# A nanobody on a cupin barrel

The binder covers a patch of a cupin 2 conserved barrel domain protein from Pseudomonadota, where strands, a short helix and several loops present a mix of aromatic, greasy and charged side chains.

The target sequence: MSAAPGPHRFDDVRVILAPNGTATTKAITPNFYAELDGEFNNFEGHILVMAHSFSEDWGMWEMHPMGDEIVVLQEGDVDFVLWRDGAEAVLNIQEPGSYVVVPQGVWHTARPHKKTSMIFFTPGQGTRNEATPG

The starting nanobody: QVQLVESGGGSVQAGGSLRLSCAASGYTDGILLMAWFRQAPGKGDERVAVINVDSGSTNYADSVKGRFTISQDNAKNTVYLQMNSLKPEDTALYYCASSDHIHGPSDYDNWGQGTQVTVSS

This is the structural model for those sequences.
Amino acid sequence: MSAAPGPHRFDDVRVILAPNGTATTKAITPNFYAELDGEFNNFEGHILVMAHSFSEDWGMWEMHPMGDEIVVLQEGDVDFVLWRDGAEAVLNIQEPGSYVVVPQGVWHTARPHKKTSMIFFTPGQGTRNEATPG
Amino acid sequence: QVQLVESGGGSVQAGGSLRLSCAASGYTDGILLMAWFRQAPGKGDERVAVINVDSGSTNYADSVKGRFTISQDNAKNTVYLQMNSLKPEDTALYYCASSDHIHGPSDYDNWGQGTQVTVSS
């Protein structure tokens, strides 16, 4: 048995999906991210499911080389920005339940118009963060 | 646990320069990002600079771009904020933060106590 089924809140507990679809709940601690590679086979083929709230532009661009990311709006108003063909492709998201599929290898960032909360399904293996896309 | 200690704050006339330091100690191997924030009287927190400690990539708030530079000393887990052409509106408590997570810097795991910068006209 991998964990009690819940109910859980993303404020307290996140989910890791293994390549075979097995879900493991993992409590949020100061070392949460540092523990993922050791606990989950260098995060090979795994998906991190979490909620994150933010009111400021992300300070970096992100890229996930090992899979597609799904980002779902819970509430807020945000410009979700993809770097495609050498230019910014801005996707404004305002309707709760709306989502974006970020293709593998695509640099992206977020620029909120107000406090925004989203749920992320992130293929975390090999994720990079840089000040500029590319 | 990571501990962050700032130093280098003080008073300076407008147009002057200061260099702040933030020393990280404890369990520092997991740190991905280091950032400088400031809080001016009566205002919310502002992230003024951030650095990816592995790649050296940096980003700045528009309000300080061209005047402030974030840099690091990898051997010591120390980041610096070089502040040039200071203005009275730069007066604030400056503090550093560290993060090992993705999805932007709004979720910082560790915070310093801060160092006061006062810029007189």
């Amino acid at each position: 048995m991998s964990a009690a089924p819940g109910p859980h809140r993303f404020d307290d507990v996140r989910v890791i999906l293994a390549p075979n679809g097995t879900a493991t709940t993992k409590a949020i601690t100061p070392n949460f991210y540092a523990e993922l590679d050791g606990e989950f086979n260098n995060f090979e083929g795994h998906i991190l499911v979490m909620a994150h709230s933010f009111s400021e532009d992300w300070g970096m661009w992100e890229m996930h080389p090992m899979g597609d990311e799904i980002v779902v709006l819970q509430e807020g108003d945000v410009d979700f920005v993809l770097w495609r063909d050498g230019a910014e492709a801005v996707l404004n998201i305002q309707e709760p339940g709306s989502y974006v599929v970020v293709p593998q290898g695509v640099w992206h960032t977020a620029r909120p118009h107000k406090k925004t909360s989203m749920i992320f399904f992130t293929p975390g293996q090999g994720t990079r963060n840089e000040a500029t896309p590319g | 646990q990571v501990q962050l200690v700032e130093s280098g704050g003080g008073s300076v006339q407008a147009g002057g320069s200061l260099r702040l330091s933030c020393a990280a100690s404890g369990y520092t191997d997991g740190i991905l990002l280091m950032a400088w924030f400031r809080q001016a009287p009566g205002k919310g927190d502002e992230r003024v600079a951030v650095i990816n400690v592995d790649s050296g990539s940096t980003n700045y708030a528009d309000s300080v771009k061209g005047r402030f530079t974030i840099s690091q000393d990898n051997a010591k887990n120390t980041v610096y904020l070089q502040m040039n052409s200071l203005k009275p509106e730069d007066t604030a408590l400056y503090y550093c933060a560290s993060s090992d997570h993705i999805h932007g810097p709004s979720d910082y795991d560790n915070w310093g106590q801060g160092t006061q910068v006062t810029v007189s006209s």

Numbering runs sequentially along each chain, without an antibody scheme. Every structure and binding outcome here is computed, not measured. Each trial mutates the baseline, the best design so far.

## The middle of CDR3

Is G104L positive, negative or null for predicted affinity? Null, most likely. Glycine only grazes target E62, while leucine reaches target M50, H52 and F120 and makes a backbone hydrogen bond to E62. The extra contact brings no clear gain, so the baseline stays.

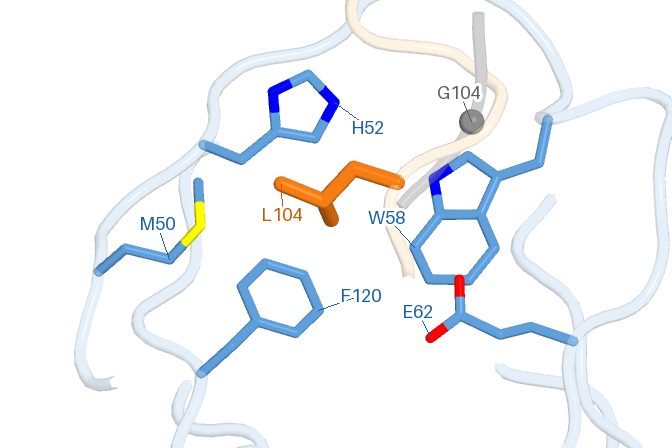
G104L near target M50, H52 and F120, with the old side chain gray, the new one orange and target residues blue. Dashes in these pictures mark polar contacts in a single prediction; the text counts only contacts that most of the models share.

Do I102V and G104D make a stronger or weaker binder? Neither, the prediction suggests. Valine settles against target N129, which isoleucine only brushed, and aspartate hydrogen-bonds to target H52. Position 104 seems to tolerate quite different chemistries, but neither mutation is kept.

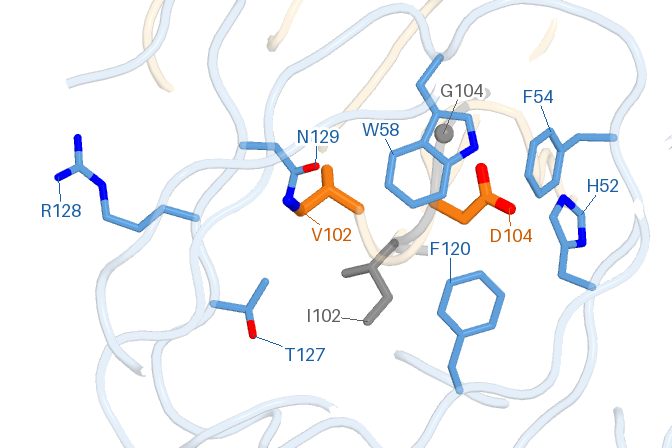
I102V and G104D near target H52, F120 and N129.

## CDR2 and the target's loops

Does S57Y with N59S compromise recognition? Yes, it is predicted to. In the baseline, S57 hydrogen-bonds to target E130 and N59 to the backbone of target G59. The variant cannot be placed reliably. A bulky ring or a shortened hydrogen-bond partner could be responsible.

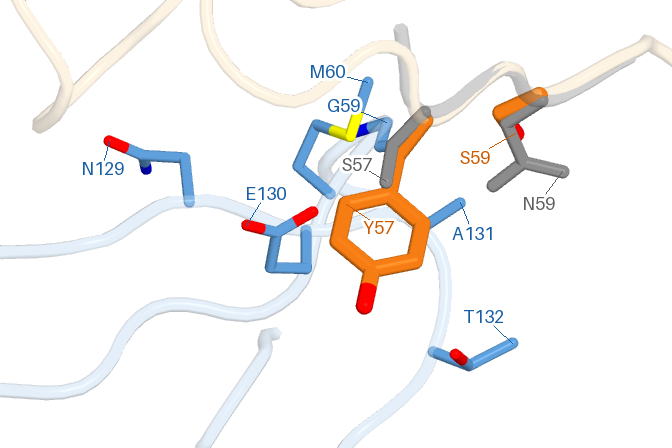
S57Y and N59S laid onto the earlier pose, near target G59, E130 and A131.

## CDR3 between R14 and W58 of the target

Is D107E expected to enhance or reduce affinity? To enhance it greatly. Aspartate rests against target H52, whereas glutamate forms a salt bridge with target R14 and both touches and hydrogen-bonds to target Y33. One more methylene probably puts the charge within comfortable reach. This becomes the baseline.

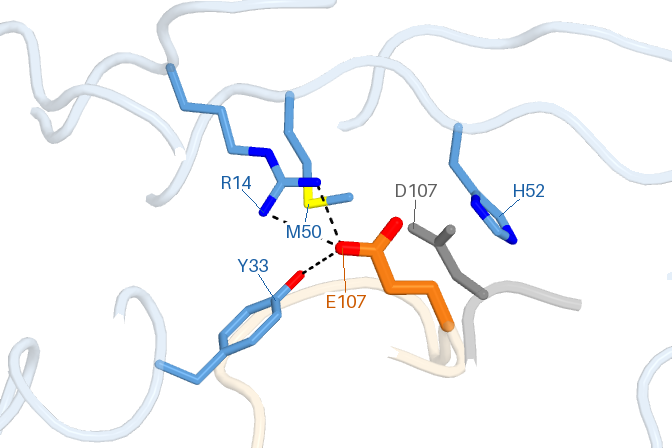
D107E near target R14, Y33 and H52.

Does P105S hurt or help predicted binding? It hurts badly. Proline nestles among target M50, H52, W58 and F120. Serine instead touches target M60 and makes a backbone hydrogen bond with target G59, as the pose shifts and binder R47 loses its salt bridge to target E56. The ring likely both fills a greasy hollow and stiffens the loop.

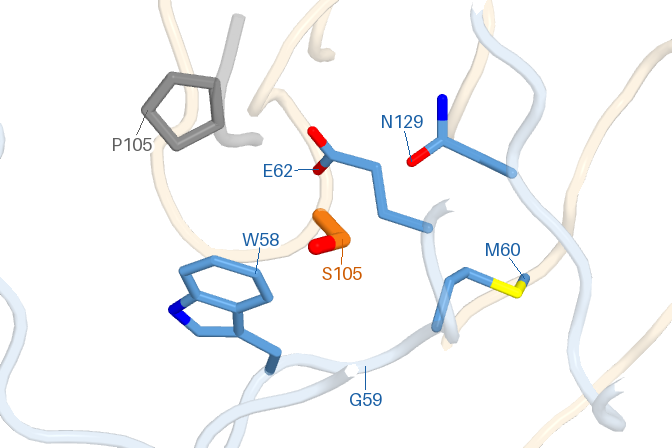
P105S near target W58, G59 and M60, with the old binder laid onto the new pose.

## Beside target M60 and E130

How do L33E and S57D rate for predicted affinity? Strongly negative, most likely. L33 lies against target M60, and S57 bonds to target E130 and the A131 backbone. No dependable pose emerges for the variant. Putting one acid against methionine and another beside glutamate plausibly costs on both sides.

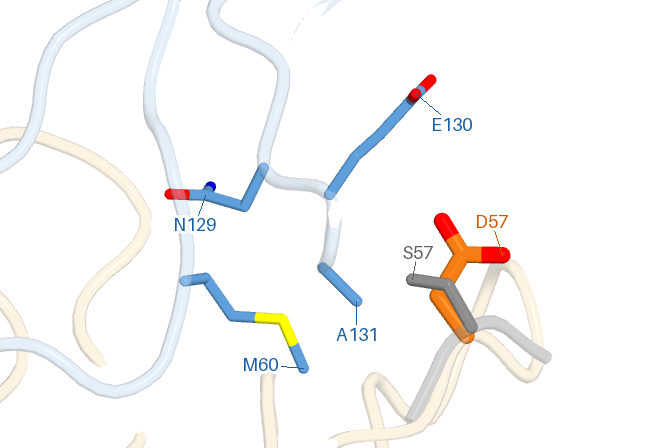
S57D near target M60, E130 and A131.

## CDR3 along the target's helix

Is the H101S, H103A variant a stronger or weaker binder? Stronger, by prediction. Position 101 makes only glancing contact either way. H103 touches target L36, F43 and G124, bonding to D37 and the G124 backbone, while alanine simply meets target Y33. Binder I102 now reaches target L36, so smaller side chains may let the loop reseat. Both mutations join the baseline, with the credit shared.

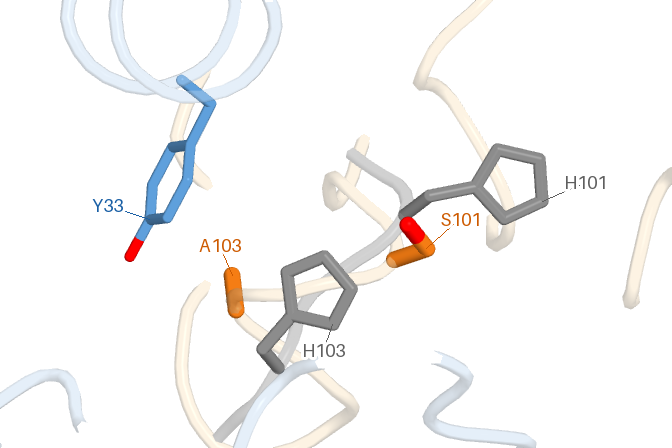
H101S and H103A near target Y33, with the old binder laid onto the new pose.

## The polar face of CDR2

Does S55L with N59D compromise recognition? Yes, severely in the prediction, which finds no trustworthy pose. S55 bonds to target E130 and N59 to the target G59 backbone. Neither leucine nor aspartate normally donates a side-chain hydrogen bond, which may explain the loss.

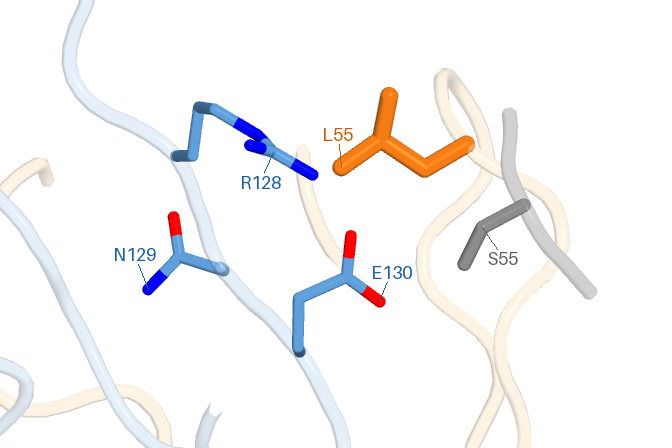
S55L near target R128, N129 and E130.

## CDR3 against the strands

Are A103H and P105T expected to enhance or reduce affinity? To reduce it sharply. The pose shifts, and histidine trades alanine's contact with target Y33 for M50, H52, F120 and T122, with hydrogen bonds besides. Threonine holds no lasting contact where proline met target W58, M60 and E62. As with P105S, losing the ring is a likely cause, though histidine may contribute.

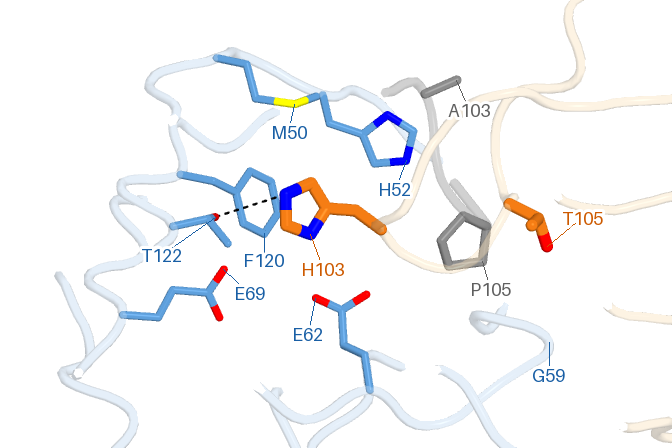
A103H and P105T near target M50, H52, E62 and F120, with the old binder laid onto the new pose.

## Around the rim

Do S57D and D109E hurt or help predicted binding? They hurt. Position 109 touches target Y33 either way. Aspartate 57 keeps the bond to the target A131 backbone but replaces serine's bond to E130 with a like charge nearby, making repulsion the likelier culprit.

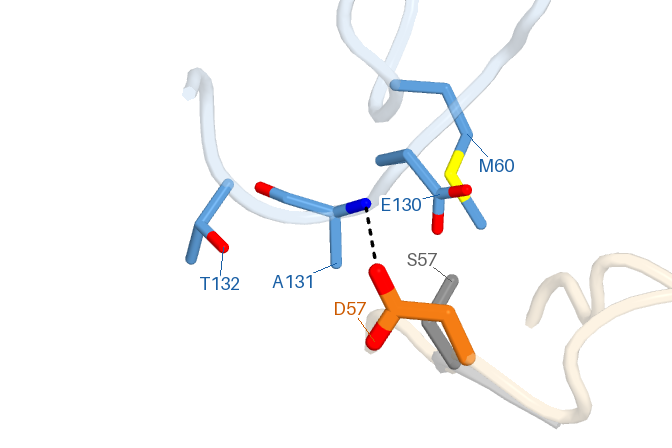
S57D near target E130 and A131.

Are V50D and S101M positive, negative or null for predicted affinity? Very negative, most likely. V50 sits against target M60, and S101 merely skims target T127. The variant has no convincing placement. Burying an acid against methionine looks costly, though the larger residue at 101 could also interfere.

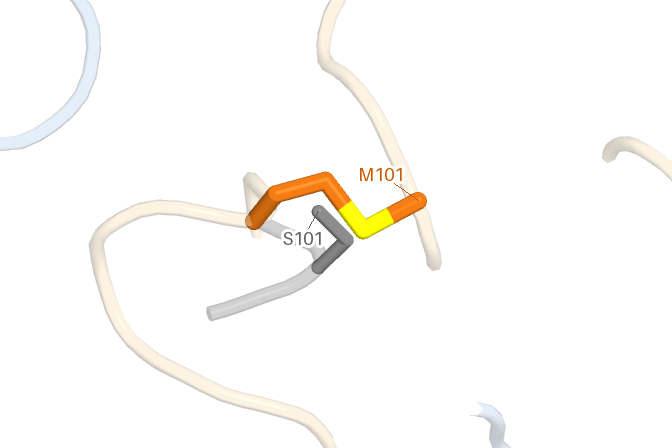
S101M, with the variant laid onto the earlier pose.

Do Y27P and S55T give a stronger or weaker binder? Neither, as modelled. Proline in CDR1 keeps tyrosine's contact with target A34 but loses its hydrogen bond to D37. Threonine preserves serine's bond to target E130, suggesting that a small hydroxyl side chain suffices there. The baseline is unchanged.

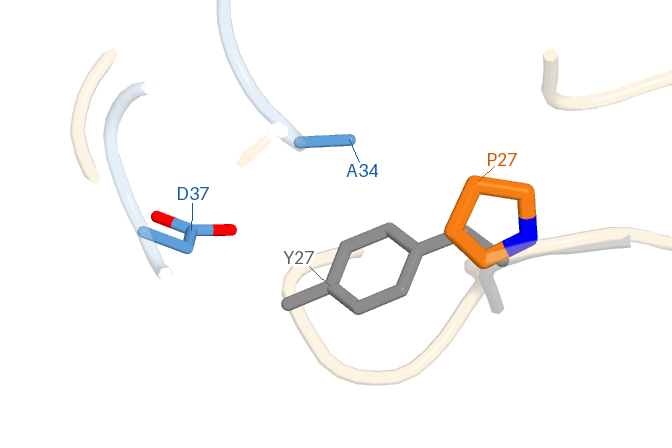
Y27P near target A34 and D37.

## CDR3 around target Y33

Does T58V with A103V compromise recognition? Yes, in the prediction. Position 58 in CDR2 hardly meets the target in either form. Valine 103 only grazes target Y33, where alanine sat snugly, and binder I102 loses target L36 and F43. The branched side chain may disturb the loop's seating.

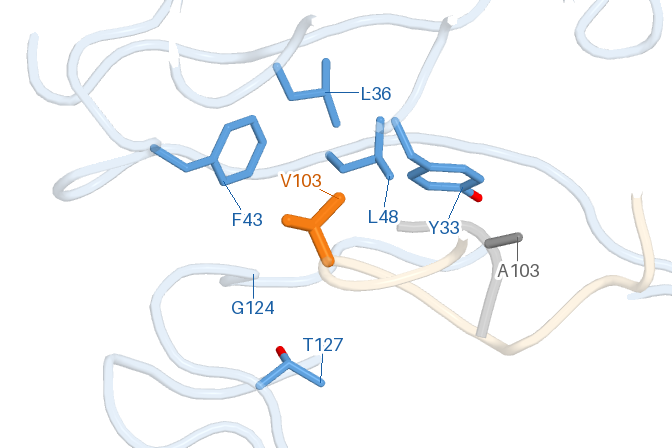
A103V near target Y33, L36, F43 and L48, with the old binder laid onto the new pose.

Are I51L and E107D expected to enhance or reduce affinity? To reduce it. Either residue at 51 just brushes target M60. Aspartate 107 keeps the salt bridge to target R14 and the hydrogen bond to Y33, and adds one to H52, but no longer lies against Y33. These contacts explain little, though the result agrees with the earlier preference for glutamate.

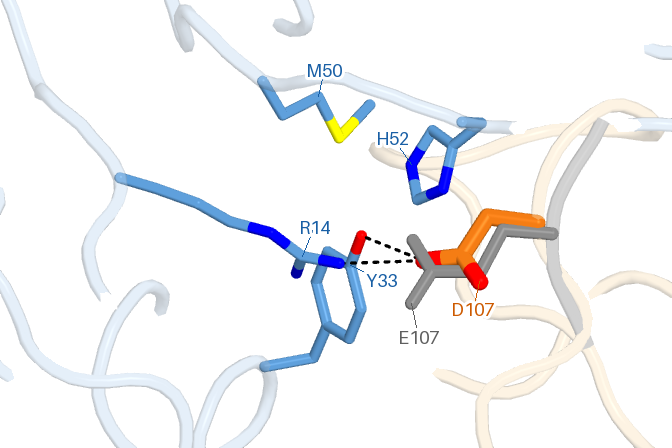
E107D near target R14, Y33 and H52.

Do D100E and D109R hurt or help predicted binding? They help. Both positions stay against target Y33. Glutamate 100 escapes aspartate's closeness to the like charge of target D37, and arginine 109 gains a hydrogen bond to the target T29 backbone, despite approaching the positive R14. Either could supply the gain, and both enter the baseline.

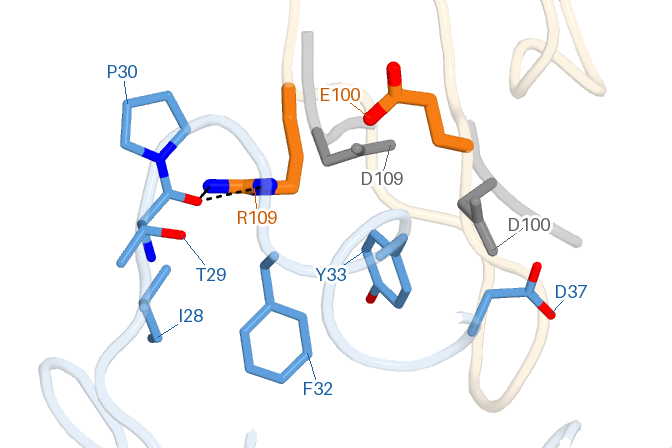
D100E and D109R near target T29, Y33 and D37.

## CDR2 at target G59

How does N59E rate for predicted affinity? Strongly negative, most likely. Glutamate still touches target G59 but loses asparagine's hydrogen bond to its backbone, and binder R47 loses its salt bridge to target E56. This lone mutation suggests that the amide matters, consistent with the earlier pairs containing N59S and N59D.

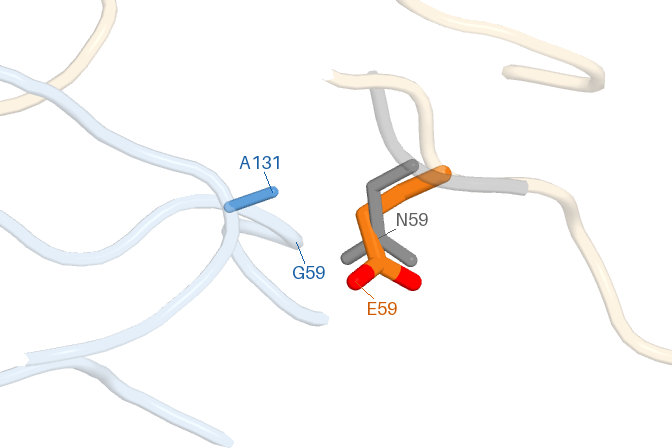
N59E near target G59 and A131.

## The whole interface

The best design carries D100E, H101S, H103A, D107E and D109R, all in CDR3. It has a confidently modelled interface and is predicted to bind far better than the start.

Its sequence: QVQLVESGGGSVQAGGSLRLSCAASGYTDGILLMAWFRQAPGKGDERVAVINVDSGSTNYADSVKGRFTISQDNAKNTVYLQMNSLKPEDTALYYCASSESIAGPSEYRNWGQGTQVTVSS

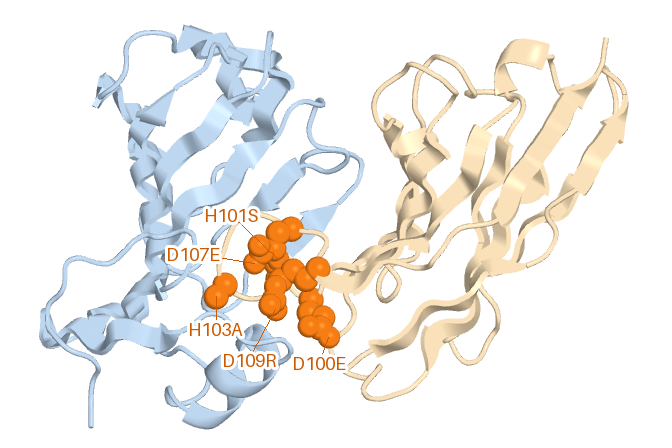
The final complex, with the target pale blue, the binder pale orange and side chains that differ from the start as orange spheres.

The predictions favor a CDR3 with glutamate at 107 reaching target R14 and Y33, and proline at 105 among target M50, H52, W58 and F120. With less certainty, since they changed in pairs, they favor small residues at 101 and 103, and E100 with R109 around target Y33.

Outside CDR3, they favor asparagine at 59 for the target G59 backbone, and small hydroxyl side chains at 55 and 57 for target E130. Paired trials also point to hydrophobic residues at 33 and 50 against target M60, while framework R47 pairs with target E56.

They disfavor acids facing target M60, G59 or E130, bulk in place of the CDR2 serines, and loss of the CDR3 proline. Extra contacts alone, as at position 104, do not ensure better predicted binding.